Designing a nanobody against conjugal transfer protein TrbM

Target, TrbM: MKNTVITAVLLCAFAAGTAHAEEKADPNDPCVMVLCLAGKLDGSSPVECDPMYKSFMSIRKKNKHGFLPNHTADARKKKLNECPAADAGTVNKIISSFGRLKSF

Starting nanobody, numbered sequentially along the chain: QVQLQESGGGLVQAGGSLRLSCAASGSVRNRAIGGWYRQAPGKQRELLASILGPRFTLYADSVKDRFTISRDNAKNTVYLQINSLKPEDTAVYYCNSLQFTSSDDVRIYWGQGTQVTVSS

Here is the predicted structure of the unmutated complex.
Amino acid sequence: MKNTVITAVLLCAFAAGTAHAEEKADPNDPCVMVLCLAGKLDGSSPVECDPMYKSFMSIRKKNKHGFLPNHTADARKKKLNECPAADAGTVNKIISSFGRLKSF
Amino acid sequence: QVQLQESGGGLVQAGGSLRLSCAASGSVRNRAIGGWYRQAPGKQRELLASILGPRFTLYADSVKDRFTISRDNAKNTVYLQINSLKPEDTAVYYCNSLQFTSSDDVRIYWGQGTQVTVSS
Repeated sequence: MKNTVITAVLLCAFAAGTAHAEEKADPNDPCVMVLCLAGKLDGSSPVECDPMYKSFMSIRKKNKHGFLPNHTADARKKKLNECPAADAGTVNKIISSFGRLKSF
Repeated sequence: QVQLQESGGGLVQAGGSLRLSCAASGSVRNRAIGGWYRQAPGKQRELLASILGPRFTLYADSVKDRFTISRDNAKNTVYLQINSLKPEDTAVYYCNSLQFTSSDDVRIYWGQGTQVTVSS
């Protein structure tokens, strides 16, 4: 990102530092995504997880003939594995249940 | 606005234990999602444990045999029990909470951190 104010790199760092107590949740955070989806398997779906469910479902693979469930599951699995704390068993359960879905 | 305050850190001998607390105040809903993180000097902030809903928990493999996350809804407090501490557990420990807001957003609120120092 180019900072047009020129000293913005330092100022942006200060602004981010002064906002460190509160920030907007990233629906693409793979660790929050794993937590939300694992909780959904366990029957818990708090409203705070809705953006993460939407983000997970937005990962889709298709060609000109339509939706590709197996390629979609692979892409979703790769995304969840970006979380260092995610264990393979949990990710595999999530993908087994949700990885090929078009929607919940 | 949600405010989080960690407490329970300090200096402890290797092999010892601490209970960290993350008390929430302000416009707090039930703490549906929260987590504990740590950051040692020169290292990236690392997720240790997460809690979702009443009982669902996840742990990083590095700590799952020694750390336990729990909650007390009556006190709006999330705890991290940290046992069998090692010098490499020395870090600032942070908690967070995710909250749905009236502006149709999900926000992450962070505490200021509590220092844990483990002497050999």

Every structure and outcome here is a computed prediction, with no binding measured.

1. Do F56→M and Y59→F make a better binder than the starting design, our incumbent? No, the prediction is far poorer. In CDR2, F56 rests against target L35 and A38, while Y59 grazes target A85. The candidate cannot be placed reliably, so contacts cannot explain its decline.

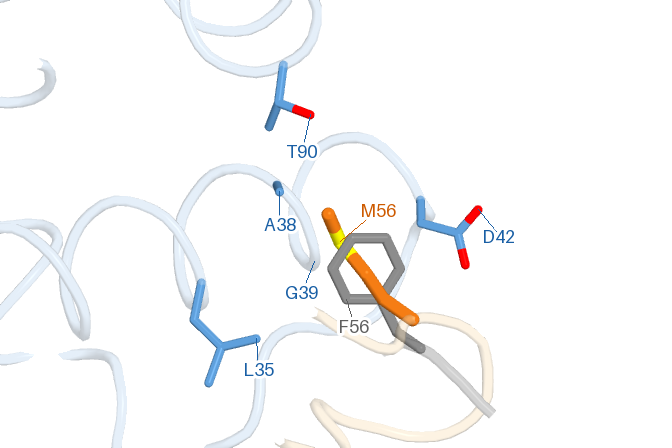
F56→M overlaid on the earlier pose near target L35 and A38, with the old side chain gray, the new orange and target residues blue. Each close-up shows one of several predicted models, with close polar atoms joined by dashes; the text goes by what most predictions agree on, which may be fewer bonds.

2. Is a candidate with L52→F and L98→Q at least as good as the incumbent? No, it is predicted to fall far short. Binder L52 nestles against target L35, C36 and P46, and CDR3's L98 brushes target V32, E48 and M52. No dependable pose emerges; added bulk or polarity may disturb these largely nonpolar surroundings.

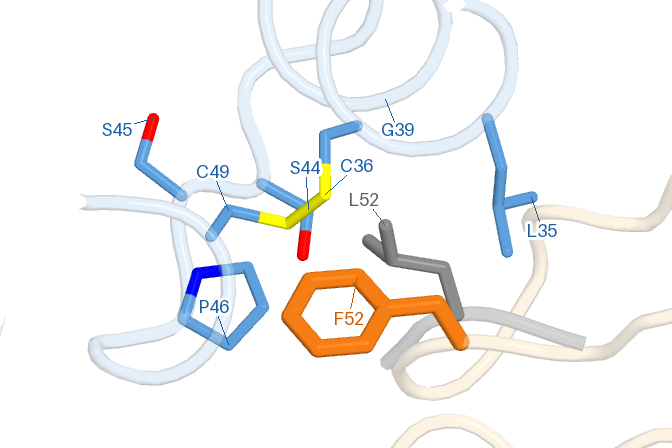
L52→F overlaid on the earlier pose beside target L35, C36 and P46.

3. Do L58→S and I108→R tighten the hold on TrbM? Seemingly not; the predicted grip loosens greatly. Binder L58 covers target V34 and L35, while I108 pairs backbones with target E23 and touches A25. The new pose is uncertain, but both mutations sacrifice hydrophobic side chains, a plausible cost.

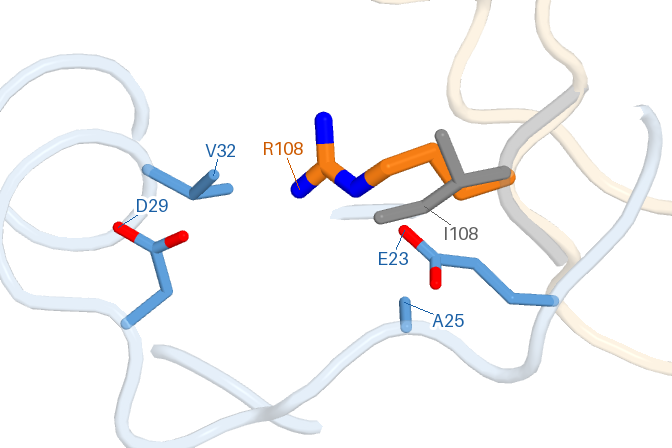
I108→R overlaid on the earlier pose near target E23 and A25.

4. Would F56→W with R107→I improve the binder? Yes, it is predicted to be better and becomes the incumbent. Binder W56 trades contact with target L35 for G39 and D42, hydrogen-bonding to D42 and the A38 backbone. Binder I107 gives up a salt bridge to target E22 but lies along E22, E23 and K24. Either the new bonds or the broader packing could help.

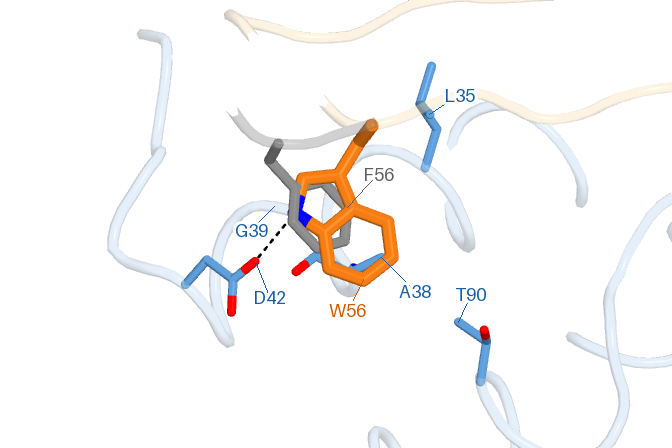
F56→W beside target A38, G39 and D42.

5. Do A32→F and R55→K meet the new incumbent's standard? No, the modelled candidate falls short. In CDR1, F32 loses alanine's contact with target P46, whereas binder K55 preserves the salt bridge to target D42. This suggests the bulky ring is the problem.

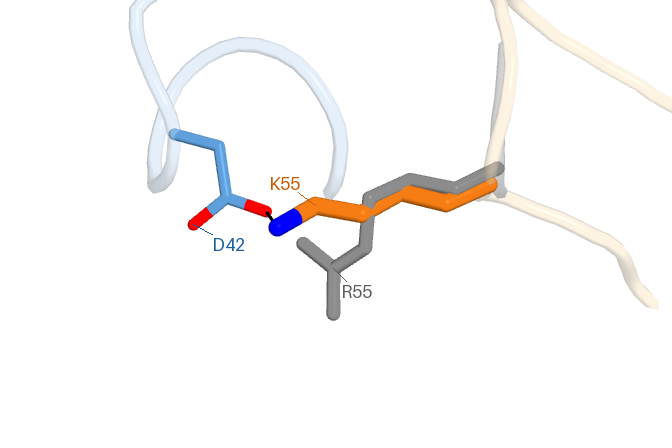
R55→K beside target D42.

6. Does the nanobody grip harder with S50→N and L98→V? Apparently not; its computed hold is much weaker. Binder N50 presses closer to target L35, but the shorter V98 withdraws from target E48. Binder W56 and L58 also lose their respective hydrogen bond to target A38 and contact with V34, suggesting a wider disturbance.

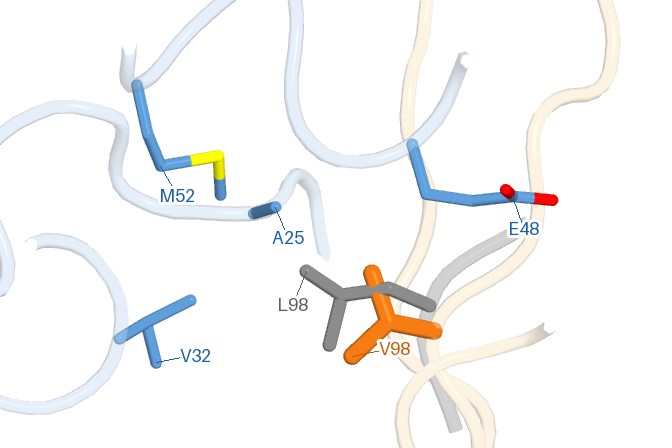
L98→V near target A25 and E48.

7. Is a candidate carrying D105→Y and I108→L the better binder? No, it is predicted to be on par. Binder Y105 replaces a salt bridge to target K24 with packing. Binder L108 loses target A25 but keeps its backbone hydrogen bond to E23, which may matter more.

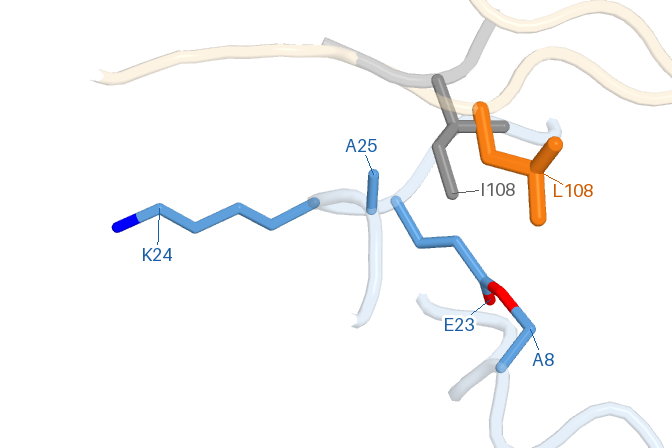
I108→L beside target E23, K24 and A25.

8. Can N30→H with F100→Y keep up with the incumbent? Yes, the predictions match. Binder N30 only skims target E48, so H30 has little to lose. Y100 preserves phenylalanine's packing against target V47 and E48 and its backbone bond to E48; the added hydroxyl seems to offer little.

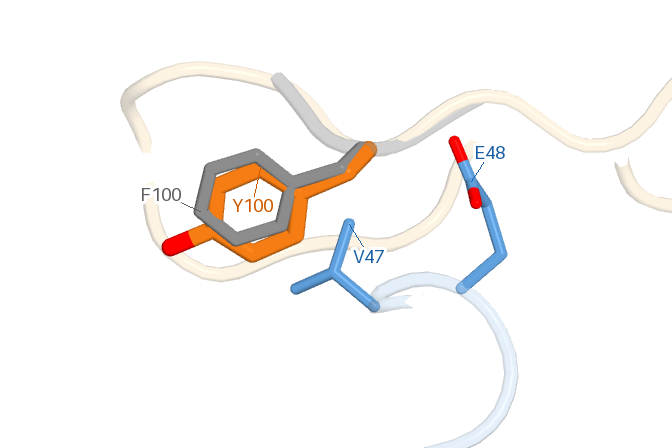
F100→Y beside target V47 and E48.

9. Do G53→A and L58→K strengthen the hold? Seemingly not; predicted binding is far weaker, with no trustworthy pose. Binder G53 lies at the edge of target S44, where a methyl group might crowd the loop. Lysine would bring a charge to the target's hydrophobic V34 and L35.

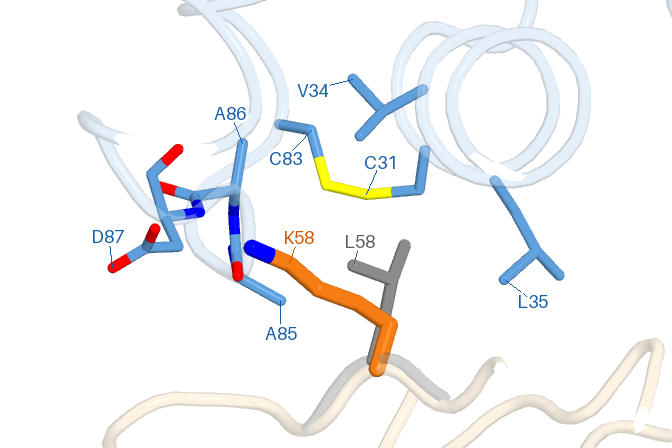
L58→K overlaid on the earlier pose near target V34 and L35.

10. Do I51→L and I108→L yield a better binder? No, a much poorer one is predicted. Binder residue 51 loses its faint touch on target L35, L108 retains only its backbone bond to target E23, and the nanobody shifts. Since candidate 7 tolerates I108→L, suspicion falls on I51→L, perhaps through altered support for CDR2.

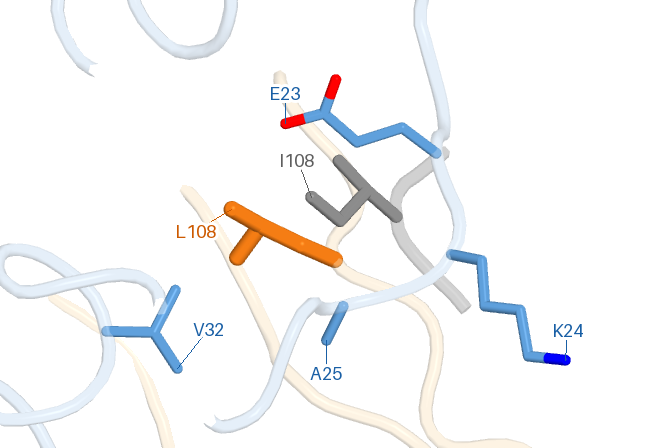
I108→L near target E23, A25 and V32.

11. Does L58→F with V106→L clear the incumbent's bar? No, it falls below it in the prediction. Binder F58 leaves target V34 and L35 for A85. Binder L106 keeps its backbone bond to target A25 while exchanging P51 for M52. Leaving the hydrophobic helix is a plausible cost, consistent with the other L58 replacements.

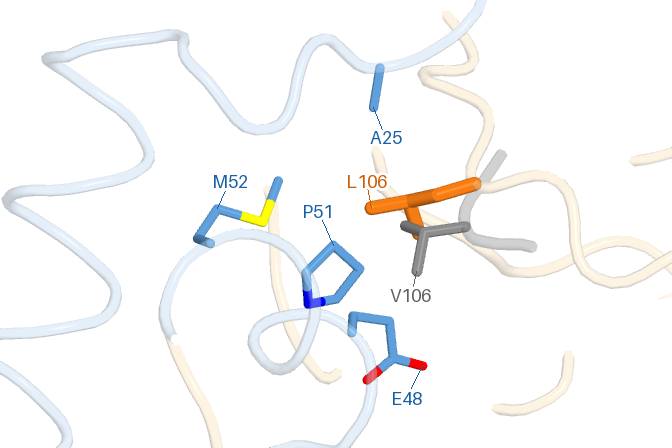
V106→L among target A25, E48, P51 and M52.

12. Is the grip tighter with F100→Y and I108→V? Apparently not; the modelled hold stays similar. Binder Y100 still meets target V47 and E48, and V108 keeps both the backbone bond to target E23 and packing against E23 and A25. A smaller branched side chain seems sufficient.

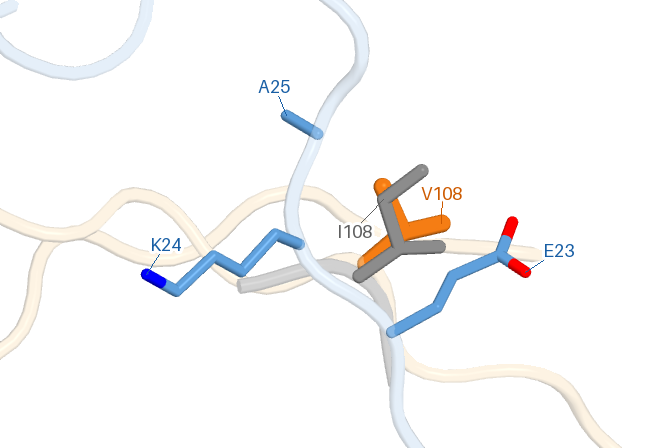
I108→V beside target E23 and A25.

13. Would L98→W and Y109→N beat the incumbent? No, the computed result is far worse. Binder W98 reaches beyond target E48 to V32, C36 and M52, but N109 loses tyrosine's contact with target E22. Contacts elsewhere with target C31, L35 and A38 also go, so a large ring may gain packing at its neighbours' expense.

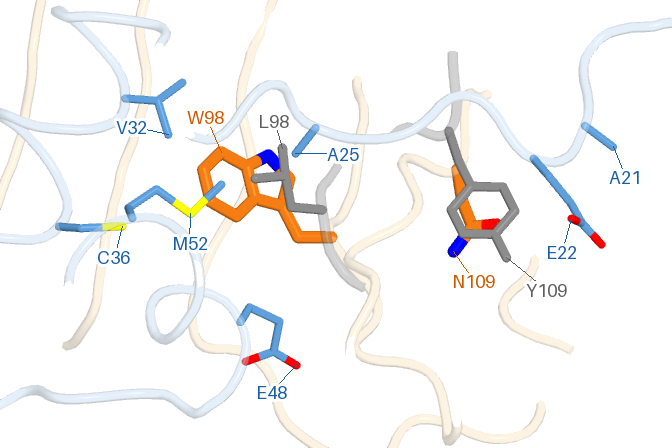
L98→W and Y109→N with target E22, V32, C36, E48 and M52.

14. Are R55→K and Y59→V at least a match for the incumbent? Yes, they are predicted to draw level. Binder K55 keeps the charge pairing with target D42, and V59, like tyrosine, merely grazes target A85. This strengthens the case against A32→F in candidate 5.

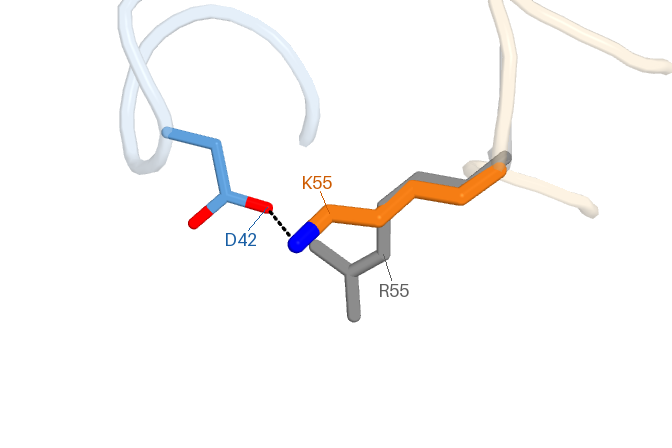
R55→K next to target D42.

15. Do W56→T and F100→L give a firmer hold? Seemingly yes; predicted binding improves, and this candidate becomes the incumbent. Binder T56 still touches target A38 and G39 and hydrogen-bonds to D42, though no longer to A38. Binder L100 stays against target V47 and E48 without the backbone bond. Smaller side chains may improve the seating: binder I33, S50 and L52 gain packing on target P46, L35 and S44 respectively, although binder R55 loses its salt bridge.

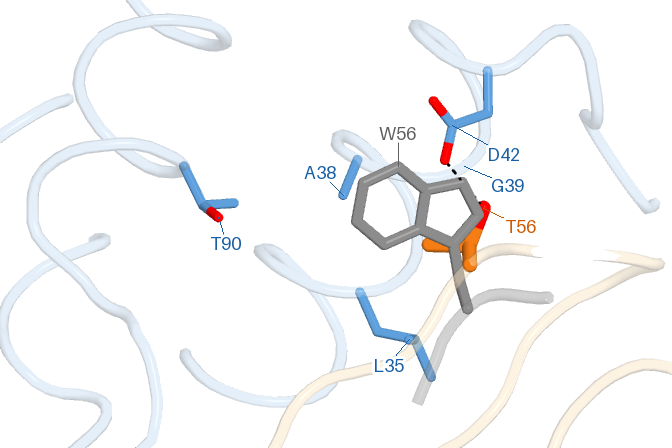
W56→T beside target A38, G39 and D42.

16. Does I33→V with L100→I measure up to this incumbent? Yes, the prediction is about equal. Binder V33 keeps target P46 but loses E48, which binder L98 now contacts, perhaps compensating. I100 covers target V47 and E48 as leucine does.

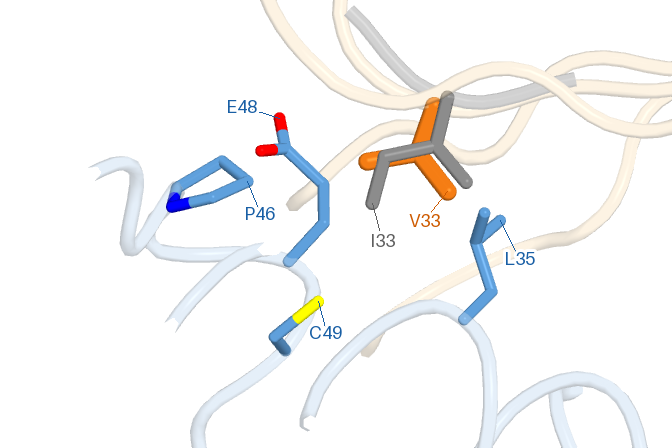
I33→V near target P46 and E48.

17. Is the binder better with L52→R and T56→G? No, it is predicted to be far poorer. Binder R52 abandons target L35, C36 and P46, touching G39 and hydrogen-bonding to S44. G56 lacks the hydroxyl to bond with target D42, and the nanobody repositions. Either loss could unseat CDR2.

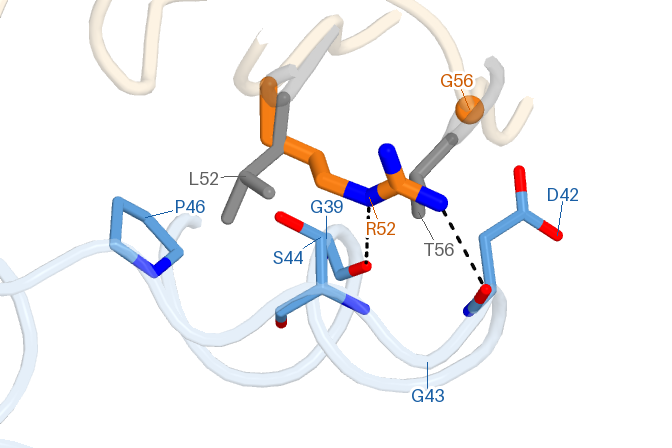
L52→R and T56→G near target G39, D42 and S44, with the old binder overlaid on the new pose.

18. Do T56→V and T101→D hold the target more tightly? Seemingly not; the predicted grip is similar. Binder V56 fits against target A38, G39 and D42 without threonine's hydrogen bond, while residue 101 makes no lasting contact either way. That bond appears dispensable, though binder R55's restored salt bridge to target D42 may compensate.

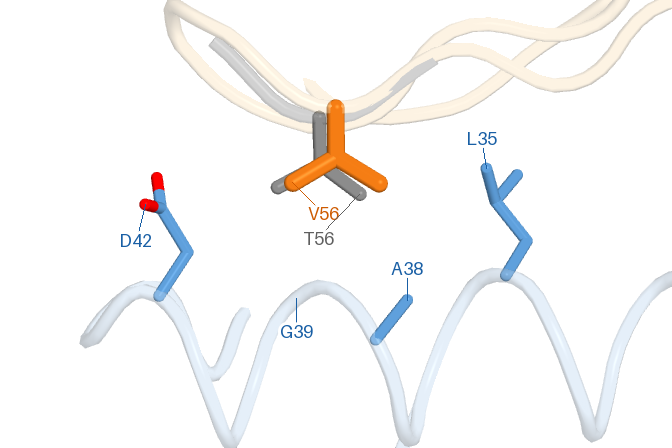
T56→V beside target A38, G39 and D42.

The best design is candidate 15, predicted to be far better than the start and carrying F56→T, F100→L and R107→I: QVQLQESGGGLVQAGGSLRLSCAASGSVRNRAIGGWYRQAPGKQRELLASILGPRTTLYADSVKDRFTISRDNAKNTVYLQINSLKPEDTAVYYCNSLQLTSSDDVIIYWGQGTQVTVSS

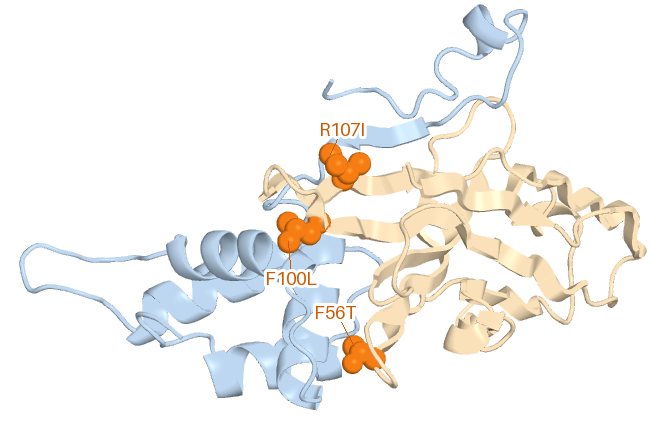
The final complex, with TrbM pale blue, the nanobody pale orange and side chains changed from the start as orange spheres.

The predictions favor hydrophobic cover for the target's helix around V34, L35 and C36, supplied by binder L52 and L58. They also favor backbone pairing of binder V106, I108 and W110 with target A25, E23 and A21. Alongside, isoleucine suits binder position 107, and 108 accepts similar aliphatic side chains.

At binder position 56, compact threonine or valine suits target A38, G39 and D42. At 100, leucine or isoleucine suits target V47 and E48.

In the binder, the predictions discourage charge or aromatic bulk at 52 and 58, serine at 58, a large ring at 32, and replacing I51 or L98. Because the mutations come in pairs, each single-position preference remains an inference.